# Substitutions in an antibody against a Myxococcales response regulator

The target is a two-component response regulator from Myxococcales: MTIRKVLLVDDEEDIRTVGHLSLKRVGGWQTVLAASGAEAVALAAAEKPDVILLDVMMPGMDGPTTFGQLRAQEATAHTPIIFMTAKIQKQEVARYLELGAAGVISKPFDPMTLPTEIRKLLPST

The starting antibody Fv, with heavy (HC) and light (LC) chains each numbered sequentially: VH: EVQLVQSGAEVKKPGESLKISCKGSGYTSTSLFIGWVRQMPGKGLEWMGMIVLYDSITRYSPSFQGQVTISADKSITTAYLQWSSLKASDTAMYYCARDQMKNMAFFLDPWGQGTLVTVSS VL: DIVMTQTPLSSPVTLGQPASISCRSSQSVQIAPGINILSWLQQRPGQPPRLLIYKASTRASGVPDRFSGSGAGTDFTLKISRVEAEDVGVYYCMQYLVVPLTFGGGTKVEIK

Predicted starting complex, target first:
Amino acid sequence: MTIRKVLLVDDEEDIRTVGHLSLKRVGGWQTVLAASGAEAVALAAAEKPDVILLDVMMPGMDGPTTFGQLRAQEATAHTPIIFMTAKIQKQEVARYLELGAAGVISKPFDPMTLPTEIRKLLPST
Amino acid sequence: EVQLVQSGAEVKKPGESLKISCKGSGYTSTSLFIGWVRQMPGKGLEWMGMIVLYDSITRYSPSFQGQVTISADKSITTAYLQWSSLKASDTAMYYCARDQMKNMAFFLDPWGQGTLVTVSS
Amino acid sequence: DIVMTQTPLSSPVTLGQPASISCRSSQSVQIAPGINILSWLQQRPGQPPRLLIYKASTRASGVPDRFSGSGAGTDFTLKISRVEAEDVGVYYCMQYLVVPLTFGGGTKVEIK
Repeated sequence: MTIRKVLLVDDEEDIRTVGHLSLKRVGGWQTVLAASGAEAVALAAAEKPDVILLDVMMPGMDGPTTFGQLRAQEATAHTPIIFMTAKIQKQEVARYLELGAAGVISKPFDPMTLPTEIRKLLPST
Repeated sequence: EVQLVQSGAEVKKPGESLKISCKGSGYTSTSLFIGWVRQMPGKGLEWMGMIVLYDSITRYSPSFQGQVTISADKSITTAYLQWSSLKASDTAMYYCARDQMKNMAFFLDPWGQGTLVTVSS
Repeated sequence: DIVMTQTPLSSPVTLGQPASISCRSSQSVQIAPGINILSWLQQRPGQPPRLLIYKASTRASGVPDRFSGSGAGTDFTLKISRVEAEDVGVYYCMQYLVVPLTFGGGTKVEIK
């Protein structure tokens, strides 16, 4: 697939800023930012990103709950979703993949290699 | 500590091919990004494109897309800039520079010493 | 493409006096509040370019404090508070927010 637009969902401003810069400058992608799960659901429908990077640990509506709402929404039901998490335990990763996530990326991420990691997790990149 | 060493000056005729190199040393190769910059005689700087040595993904300036080929050999931490058919207008100084991000900023540092390419009949 | 416009083209300066160089971008180079993806480079005669300032106002390692950068969004300034002989050369602003990377046309600083 050809990636043109990425939605990055993370409640921390510094992570959104570093991720935005990585995706835009290194990836060459349009980047949409959401600071919460609720914002993510609304922006994903409006912006129709090609892939969603979704933080697991967020206040209020966490990553797995946000994932469920994105899958229930017709506009985003098939959009690839990659979880972003600081905790890479085998059981947690397996659980996210069983939910139907396209993959899992560990935090902290390397801003110079993040776009490459995303491409590796998506078919025909 | 990190250094970029470019291949030596070249004197060529129009229509000839050329491949110049930029070899990196003093760092790990997993995140090495190399950009190429042209400076025509007496003129300013022009970004030509870049390559990620890790996966050989390239980005070209639209002005240089299809005019040059950027490639790499990650086993020797070397990036290349190549012409299939040189023109007199390709006469310029060519720099490579490491493209890096630190402290929420991108910047080109360090720079290679430059490779002068002269194309004349 | 983001067009970078520098003024002046030439800045002859008396030794020890200040110099000021302006750079304007055709689009904002701000990625976040207070974070502008703009660099200043110095090219001394016969040498490759050298990074002076990044993030609009942060001096690179080893750059003397007589060099300062300021500005935000689309308008940026490089100042040299007291020009020294070693400061002769051409100065370029550069945006690094979007591909293709683009440079200003350069400002030649010279001693008169």

All structures and outcomes here are computed predictions, and none has been checked by experiment.

1. HC F106W with LC L97K is expected to reduce affinity relative to the starting design, our first reference. HC Phe106, in CDR-H3, sits among target Leu21, Arg25, Val26 and Met112, while LC Leu97, in CDR-L3, rests on target Lys24. The model cannot place this candidate reliably, so its contacts are unknown. Tryptophan may be too bulky, or the new lysine may be repelled by the target's.

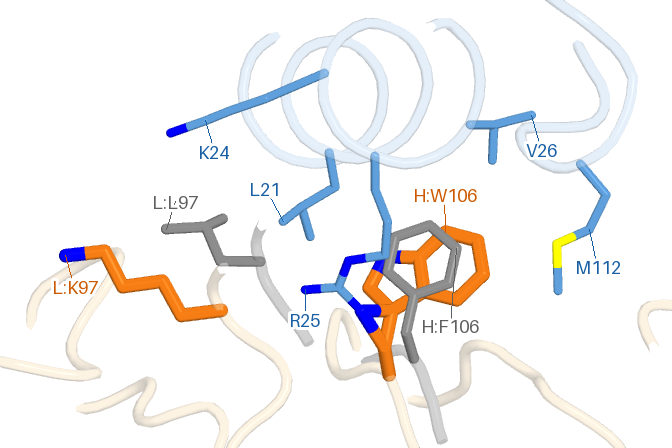
HC F106W and LC L97K with target Leu21, Lys24, Arg25, Val26 and Met112, showing old side chains in gray, new ones in orange and target residues in blue. The close-ups each come from a single predicted structure, whose polar contacts are dashed; the text counts only contacts that most of the models share.

2. The pair HC M101K and LC I31R is disfavored by the calculation. In the reference, HC Met101 (CDR-H3) touches target Leu21, Pro111 and Met112, and LC Ile31 (CDR-L1) lies against target His20 and Leu21. No dependable pose emerges, plausibly because both substitutions bring charge to a largely nonpolar surface.

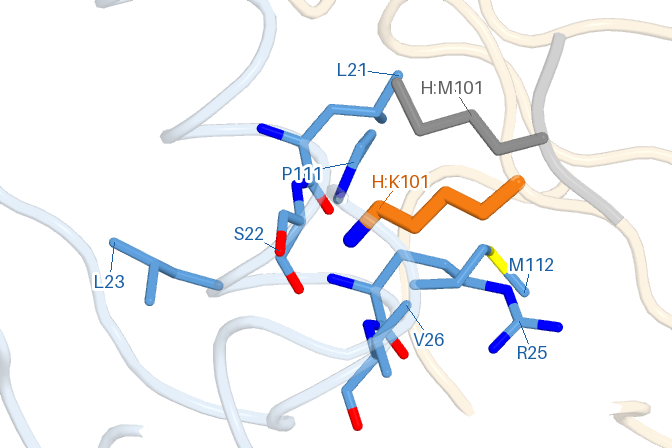
HC M101K, overlaid on the reference pose, with target Leu21, Ser22, Leu23, Arg25, Val26, Pro111 and Met112.

3. A candidate carrying HC Y54D and LC I37F is predicted to bind more weakly. HC Tyr54, in CDR-H2, leans on target Thr116 and Lys120 and hydrogen-bonds to the lysine, while LC Ile37, in CDR-L1, meets target Leu21. The new geometry is uncertain. Aspartate could attract the lysine but gives up the ring's packing surface, and phenylalanine may crowd its surroundings.

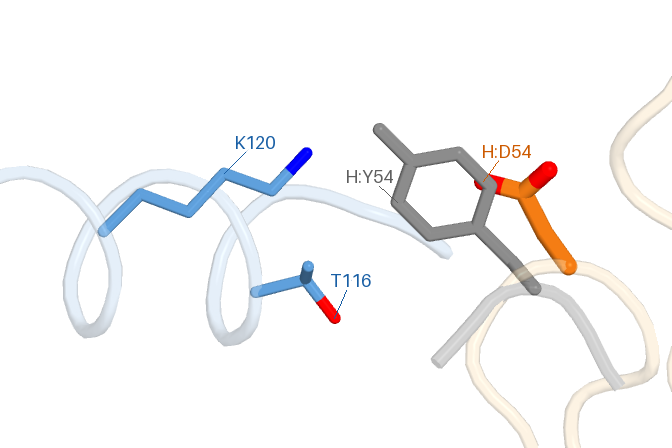
HC Y54D beside target Thr116 and Lys120.

4. Combining HC R59L with LC I35V is computed to be unfavorable. HC Arg59, in CDR-H2, hydrogen-bonds to the backbone of target Gly27 but lies near the like charge of target Arg119. LC Ile35, in CDR-L1, only grazes target Thr17. The candidate has no trustworthy pose, but leucine cannot make that hydrogen bond, which may matter more than relieving the repulsion.

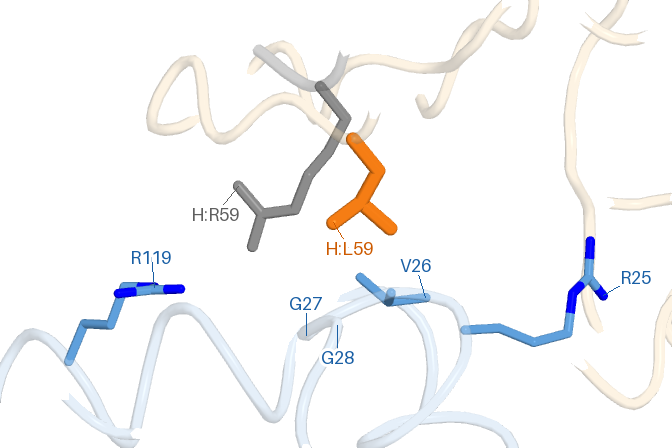
HC R59L with target Arg25, Val26, Gly27, Gly28 and Arg119.

5. With HC M104E and HC F106V, the antibody is less likely to bind, by the model. HC Met104, in CDR-H3, contacts target Asp14 and Val18, so glutamate would put one acid beside another. Valine would fill less of the space HC Phe106 occupies around target Leu21 and Met112. Either could hurt, though the new contacts remain unresolved.

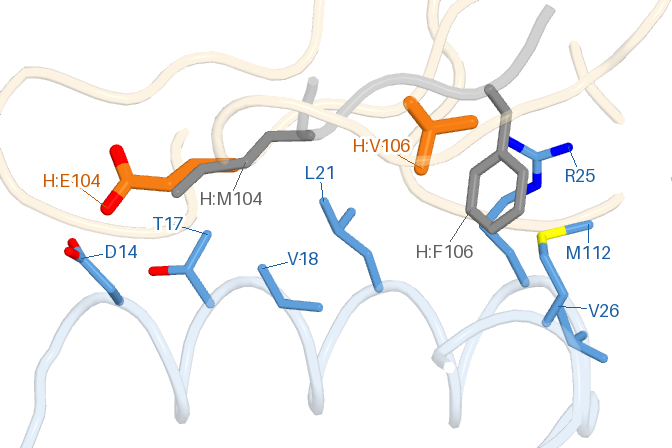
HC F106V and HC M104E with target Asp14, Thr17, Val18, Leu21, Arg25, Val26 and Met112.

6. HC S31I plus HC Y54R is expected to lower affinity. HC Ser31, in CDR-H1, makes only glancing contact with target Asp110 and Thr113. Arginine in place of HC Tyr54 would set a positive charge next to target Lys120, the tyrosine's hydrogen-bond partner. Repulsion is a reasonable guess, but there is no reliable complex to check it against.

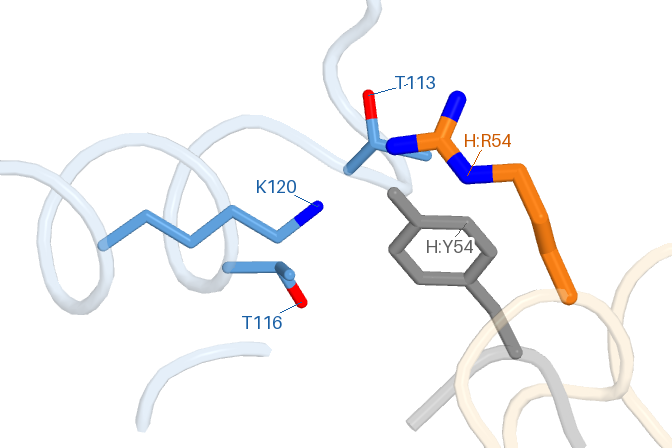
HC Y54R near target Thr113, Thr116 and Lys120.

7. The pair HC F33V and HC I57Y is favored by the calculation. In CDR-H2, HC Tyr57 keeps the isoleucine's contact with target Arg119 and also reaches target Gly27, packing against it and hydrogen-bonding to its backbone. In CDR-H1, HC Val33 retains target Met112 but gives up Val26, and HC Met101 loses touch with target Met112. The added backbone bond may outweigh those losses. Both substitutions enter the reference.

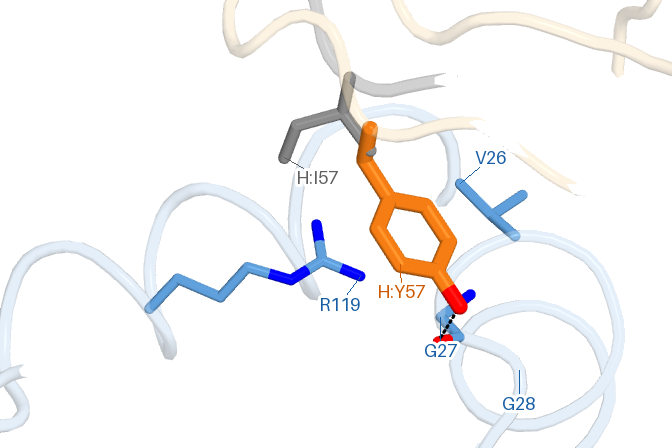
HC I57Y with target Val26, Gly27, Gly28 and Arg119.

8. A candidate with HC V33N and HC Y57D is predicted to bind far more weakly. The model finds no convincing pose. Asparagine would bring a polar amide to target Met112, where HC Val33 offers a hydrophobic contact. Aspartate might pair with target Arg119, but it lacks the ring and hydroxyl that let HC Tyr57 extend to target Gly27.

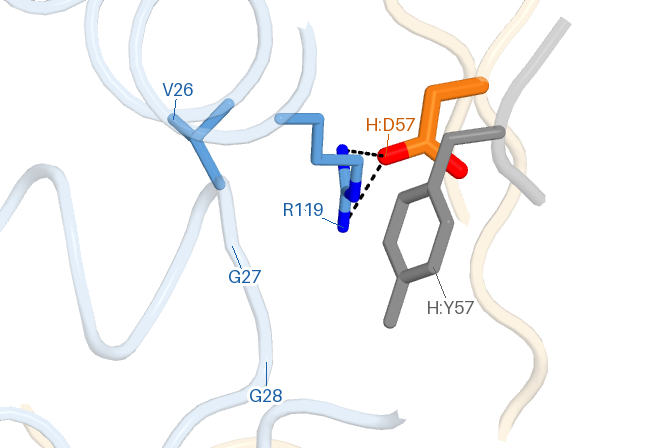
HC Y57D with target Val26, Gly27, Gly28 and Arg119.

9. Together, HC D55Q and HC F106K are computed to be strongly unfavorable. In the reference, HC Asp55 (CDR-H2) hydrogen-bonds to target Thr116 and forms a salt bridge with target Arg119, which neutral glutamine cannot keep. Lysine replacing HC Phe106 would sit among hydrophobic residues and beside target Arg25. Both are plausible costs, although the candidate's placement is uncertain.

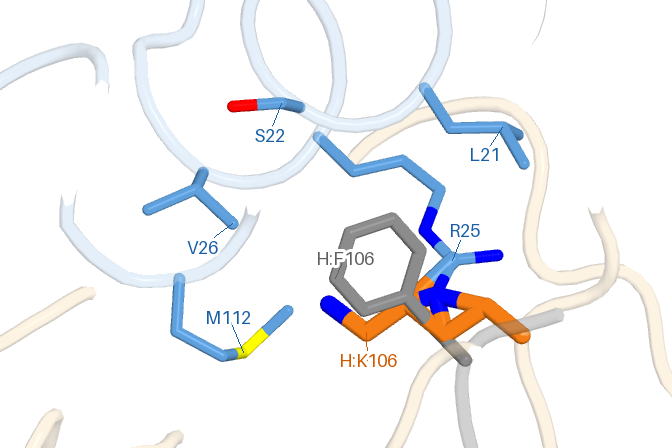
HC F106K among target Leu21, Ser22, Arg25, Val26 and Met112.

10. HC Y54W with HC R59K is expected to reduce affinity sharply. In the current reference, HC Arg59 hydrogen-bonds to the backbone of target Lys24 and touches Gly28. Lysine keeps the charge but has less reach, while tryptophan at HC 54 adds bulk and drops the hydroxyl near target Lys120. Without a credible pose, the size of the penalty goes unexplained.

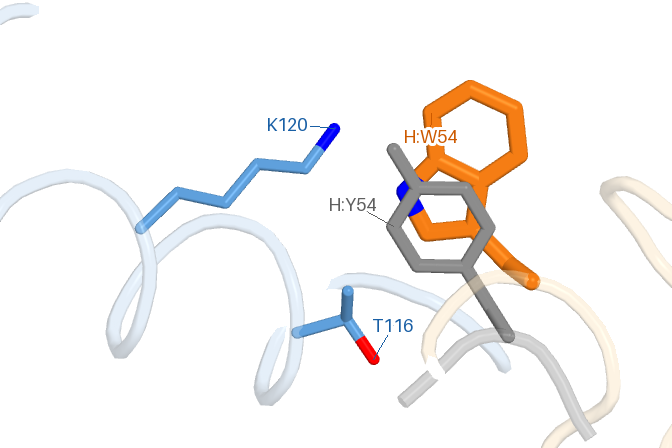
HC Y54W beside target Thr116 and Lys120.

11. With LC I31Y and LC Y96L, the antibody is predicted to bind much more tightly. LC Tyr31 keeps the contacts with target His20 and Leu21, extends to Thr17 and adds a hydrogen bond to His20. LC 96, in CDR-L3, bonds to target Arg25 through its backbone both before and after. Elsewhere, HC Asp99 gains contact with target Met112, and LC Ile37 leaves target Leu21. The tyrosine's fit along the helix is a likely contributor, though it is not tested alone. This candidate becomes the reference.

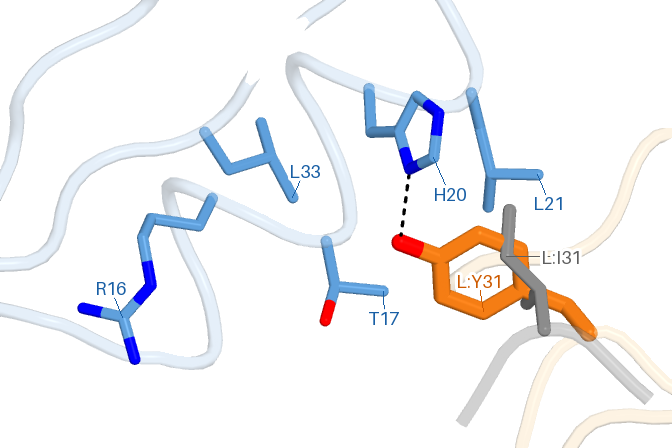
LC I31Y with target Arg16, Thr17, His20, Leu21 and Leu33.

12. The calculation strongly disfavors HC Y57N with HC D99N. HC Asn57 bonds to the backbone of target Val26 instead of Gly27 and loses the tyrosine's packing. In CDR-H3, HC Asn99 gives up the salt bridge to target Arg25 and only brushes Met112. The pose shifts: HC Met50, Val52 and Arg59 find new contacts, but HC Val33 and Met101 lose their hydrophobic ones. The ring, the salt bridge or both may help keep the antibody aligned.

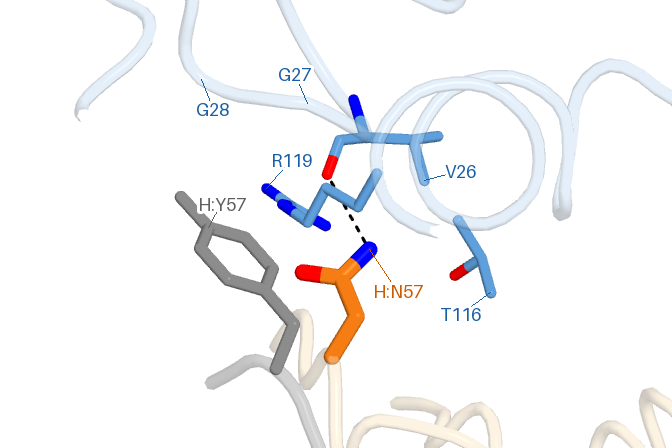
HC Y57N with target Val26, Gly27, Gly28, Thr116 and Arg119.

13. A candidate carrying HC F106Y and LC Y31F is much less likely to bind, by the model. Both rings keep their neighbors, but LC Phe31 cannot hydrogen-bond to target His20, and HC Tyr106 brings a hydroxyl into mostly nonpolar surroundings. HC Met104 also leaves target Thr17, while LC Ile37 and Leu97 regain target Leu21 and Lys24, respectively. The cost may come from removing a paired hydroxyl, burying an unpaired one, or both.

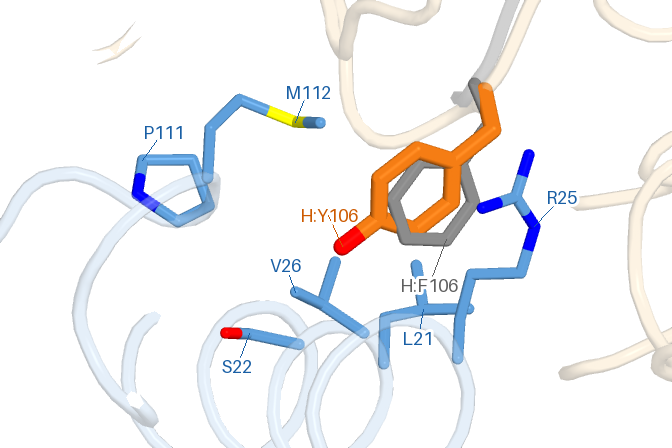
HC F106Y among target Leu21, Ser22, Arg25, Val26, Pro111 and Met112.

14. HC D55R plus HC M101K is computed to be highly unfavorable. Arginine would face target Arg119 with a like charge, where HC Asp55 makes a salt bridge. As in candidate 2, lysine would bring charge to the spot where HC Met101 covers target Leu21 and Pro111. These are inferences from the reference, since the candidate yields no dependable complex.

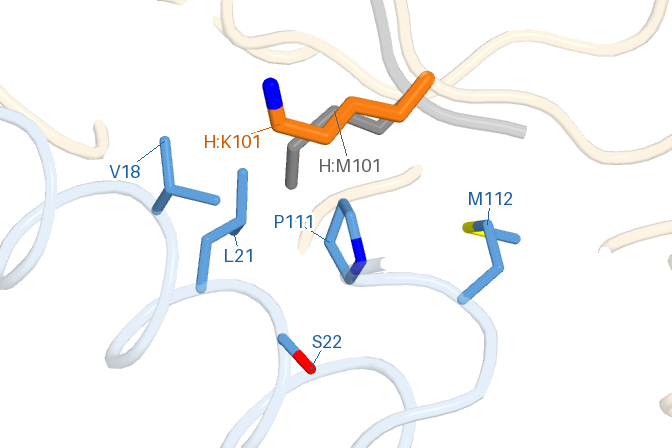
HC M101K with target Val18, Leu21, Ser22, Pro111 and Met112.

15. Pairing HC R59Q with HC D99V is expected to reduce affinity greatly. HC Gln59 still bonds to the target backbone, at Arg25 and Val26 rather than Lys24 and Arg25. HC Val99 keeps contact with target Met112 but loses the salt bridge to Arg25, and the backbone bond from LC Leu96 to that arginine disappears too. Alongside candidate 12, this suggests that the negative charge at HC 99 matters.

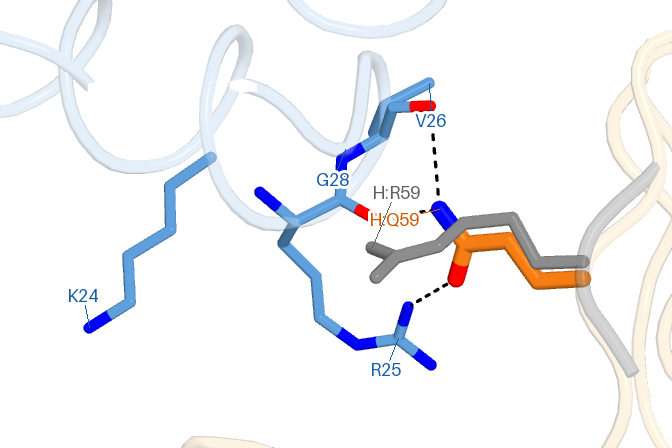
HC R59Q with target Lys24, Arg25, Val26 and Gly28.

16. LC Y31N with LC V99Y is predicted to bind far more weakly. LC Asn31 touches only target Leu21, giving up Thr17 and His20. In CDR-L3, LC Tyr99 packs against and hydrogen-bonds to target Arg25, which valine hardly reaches, but HC Arg59 and LC Leu101 lose their own contacts with that residue. New contacts from HC Met104 to target Leu21 and from LC Pro33 to target Thr17 apparently do not compensate.

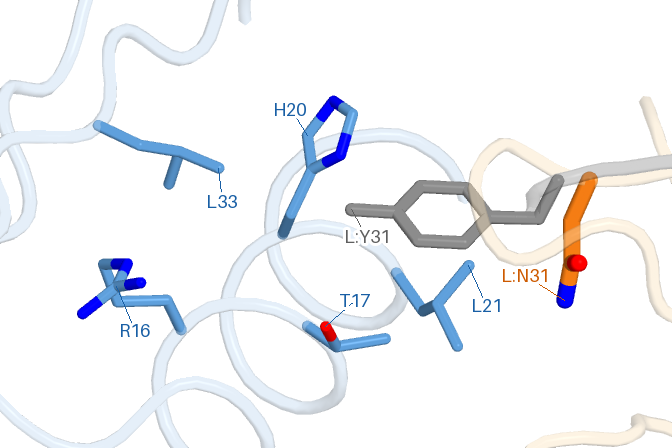
LC Y31N with target Arg16, Thr17, His20, Leu21 and Leu33.

17. HC Y54H with LC I35L is expected to enhance affinity. In this reference, HC Tyr54 touches target Thr116 and Lys120 without its earlier hydrogen bond, and the smaller histidine keeps only Thr116. LC Leu35 skims target Thr17, as isoleucine does, and now also Leu21. These contacts do not explain the gain. Both substitutions are carried forward.

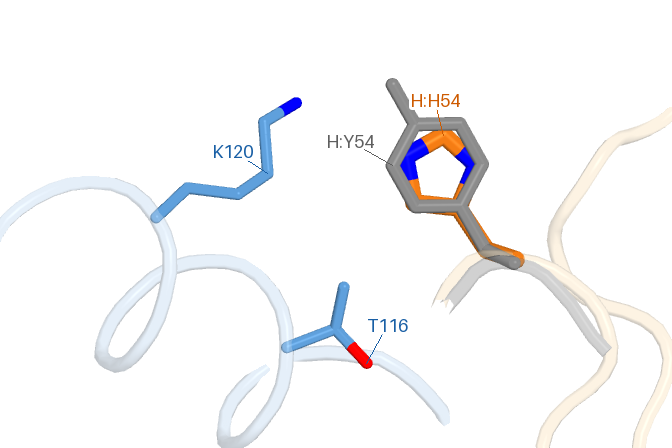
HC Y54H beside target Thr116 and Lys120.

Candidate 17 is the best of the series and is predicted to bind much more tightly than the starting design. It carries HC F33V, Y54H and I57Y, together with LC I31Y, I35L and Y96L.

Its sequence is: VH: EVQLVQSGAEVKKPGESLKISCKGSGYTSTSLVIGWVRQMPGKGLEWMGMIVLHDSYTRYSPSFQGQVTISADKSITTAYLQWSSLKASDTAMYYCARDQMKNMAFFLDPWGQGTLVTVSS VL: DIVMTQTPLSSPVTLGQPASISCRSSQSVQYAPGLNILSWLQQRPGQPPRLLIYKASTRASGVPDRFSGSGAGTDFTLKISRVEAEDVGVYYCMQLLVVPLTFGGGTKVEIK

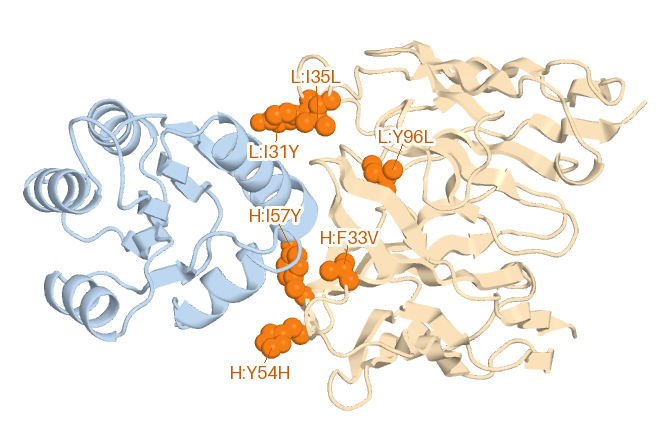
The whole final complex, with the target in pale blue, the antibody in pale orange and side chains that differ from the start as orange spheres.

Since substitutions come in pairs, what this target wants at any one position is an inference. The predictions favor a hydrophobic center, with HC Phe106, Met101 and Val33 covering the patch formed by target Leu21, Val26, Pro111 and Met112, and HC Met104 lying over target Asp14, Thr17 and Val18. They also favor acids opposite the target's arginines: HC Asp55 for Arg119, and HC Asp99 for Arg25, which is further held by LC Leu101 and the backbone of LC Leu96.

Around that center, the model prefers side chains that both pack and hydrogen-bond: LC Tyr31 at target His20, HC Tyr57 at target Gly27, and HC Arg59 along the neighboring target backbone. At HC 54, histidine or tyrosine appears to suit target Thr116. The calculations argue against charged or polar groups in the hydrophobic center, resizing HC Phe106, placing like charges face to face, neutralizing either acid, or trading either of those hydrogen-bonding tyrosines for a short polar residue.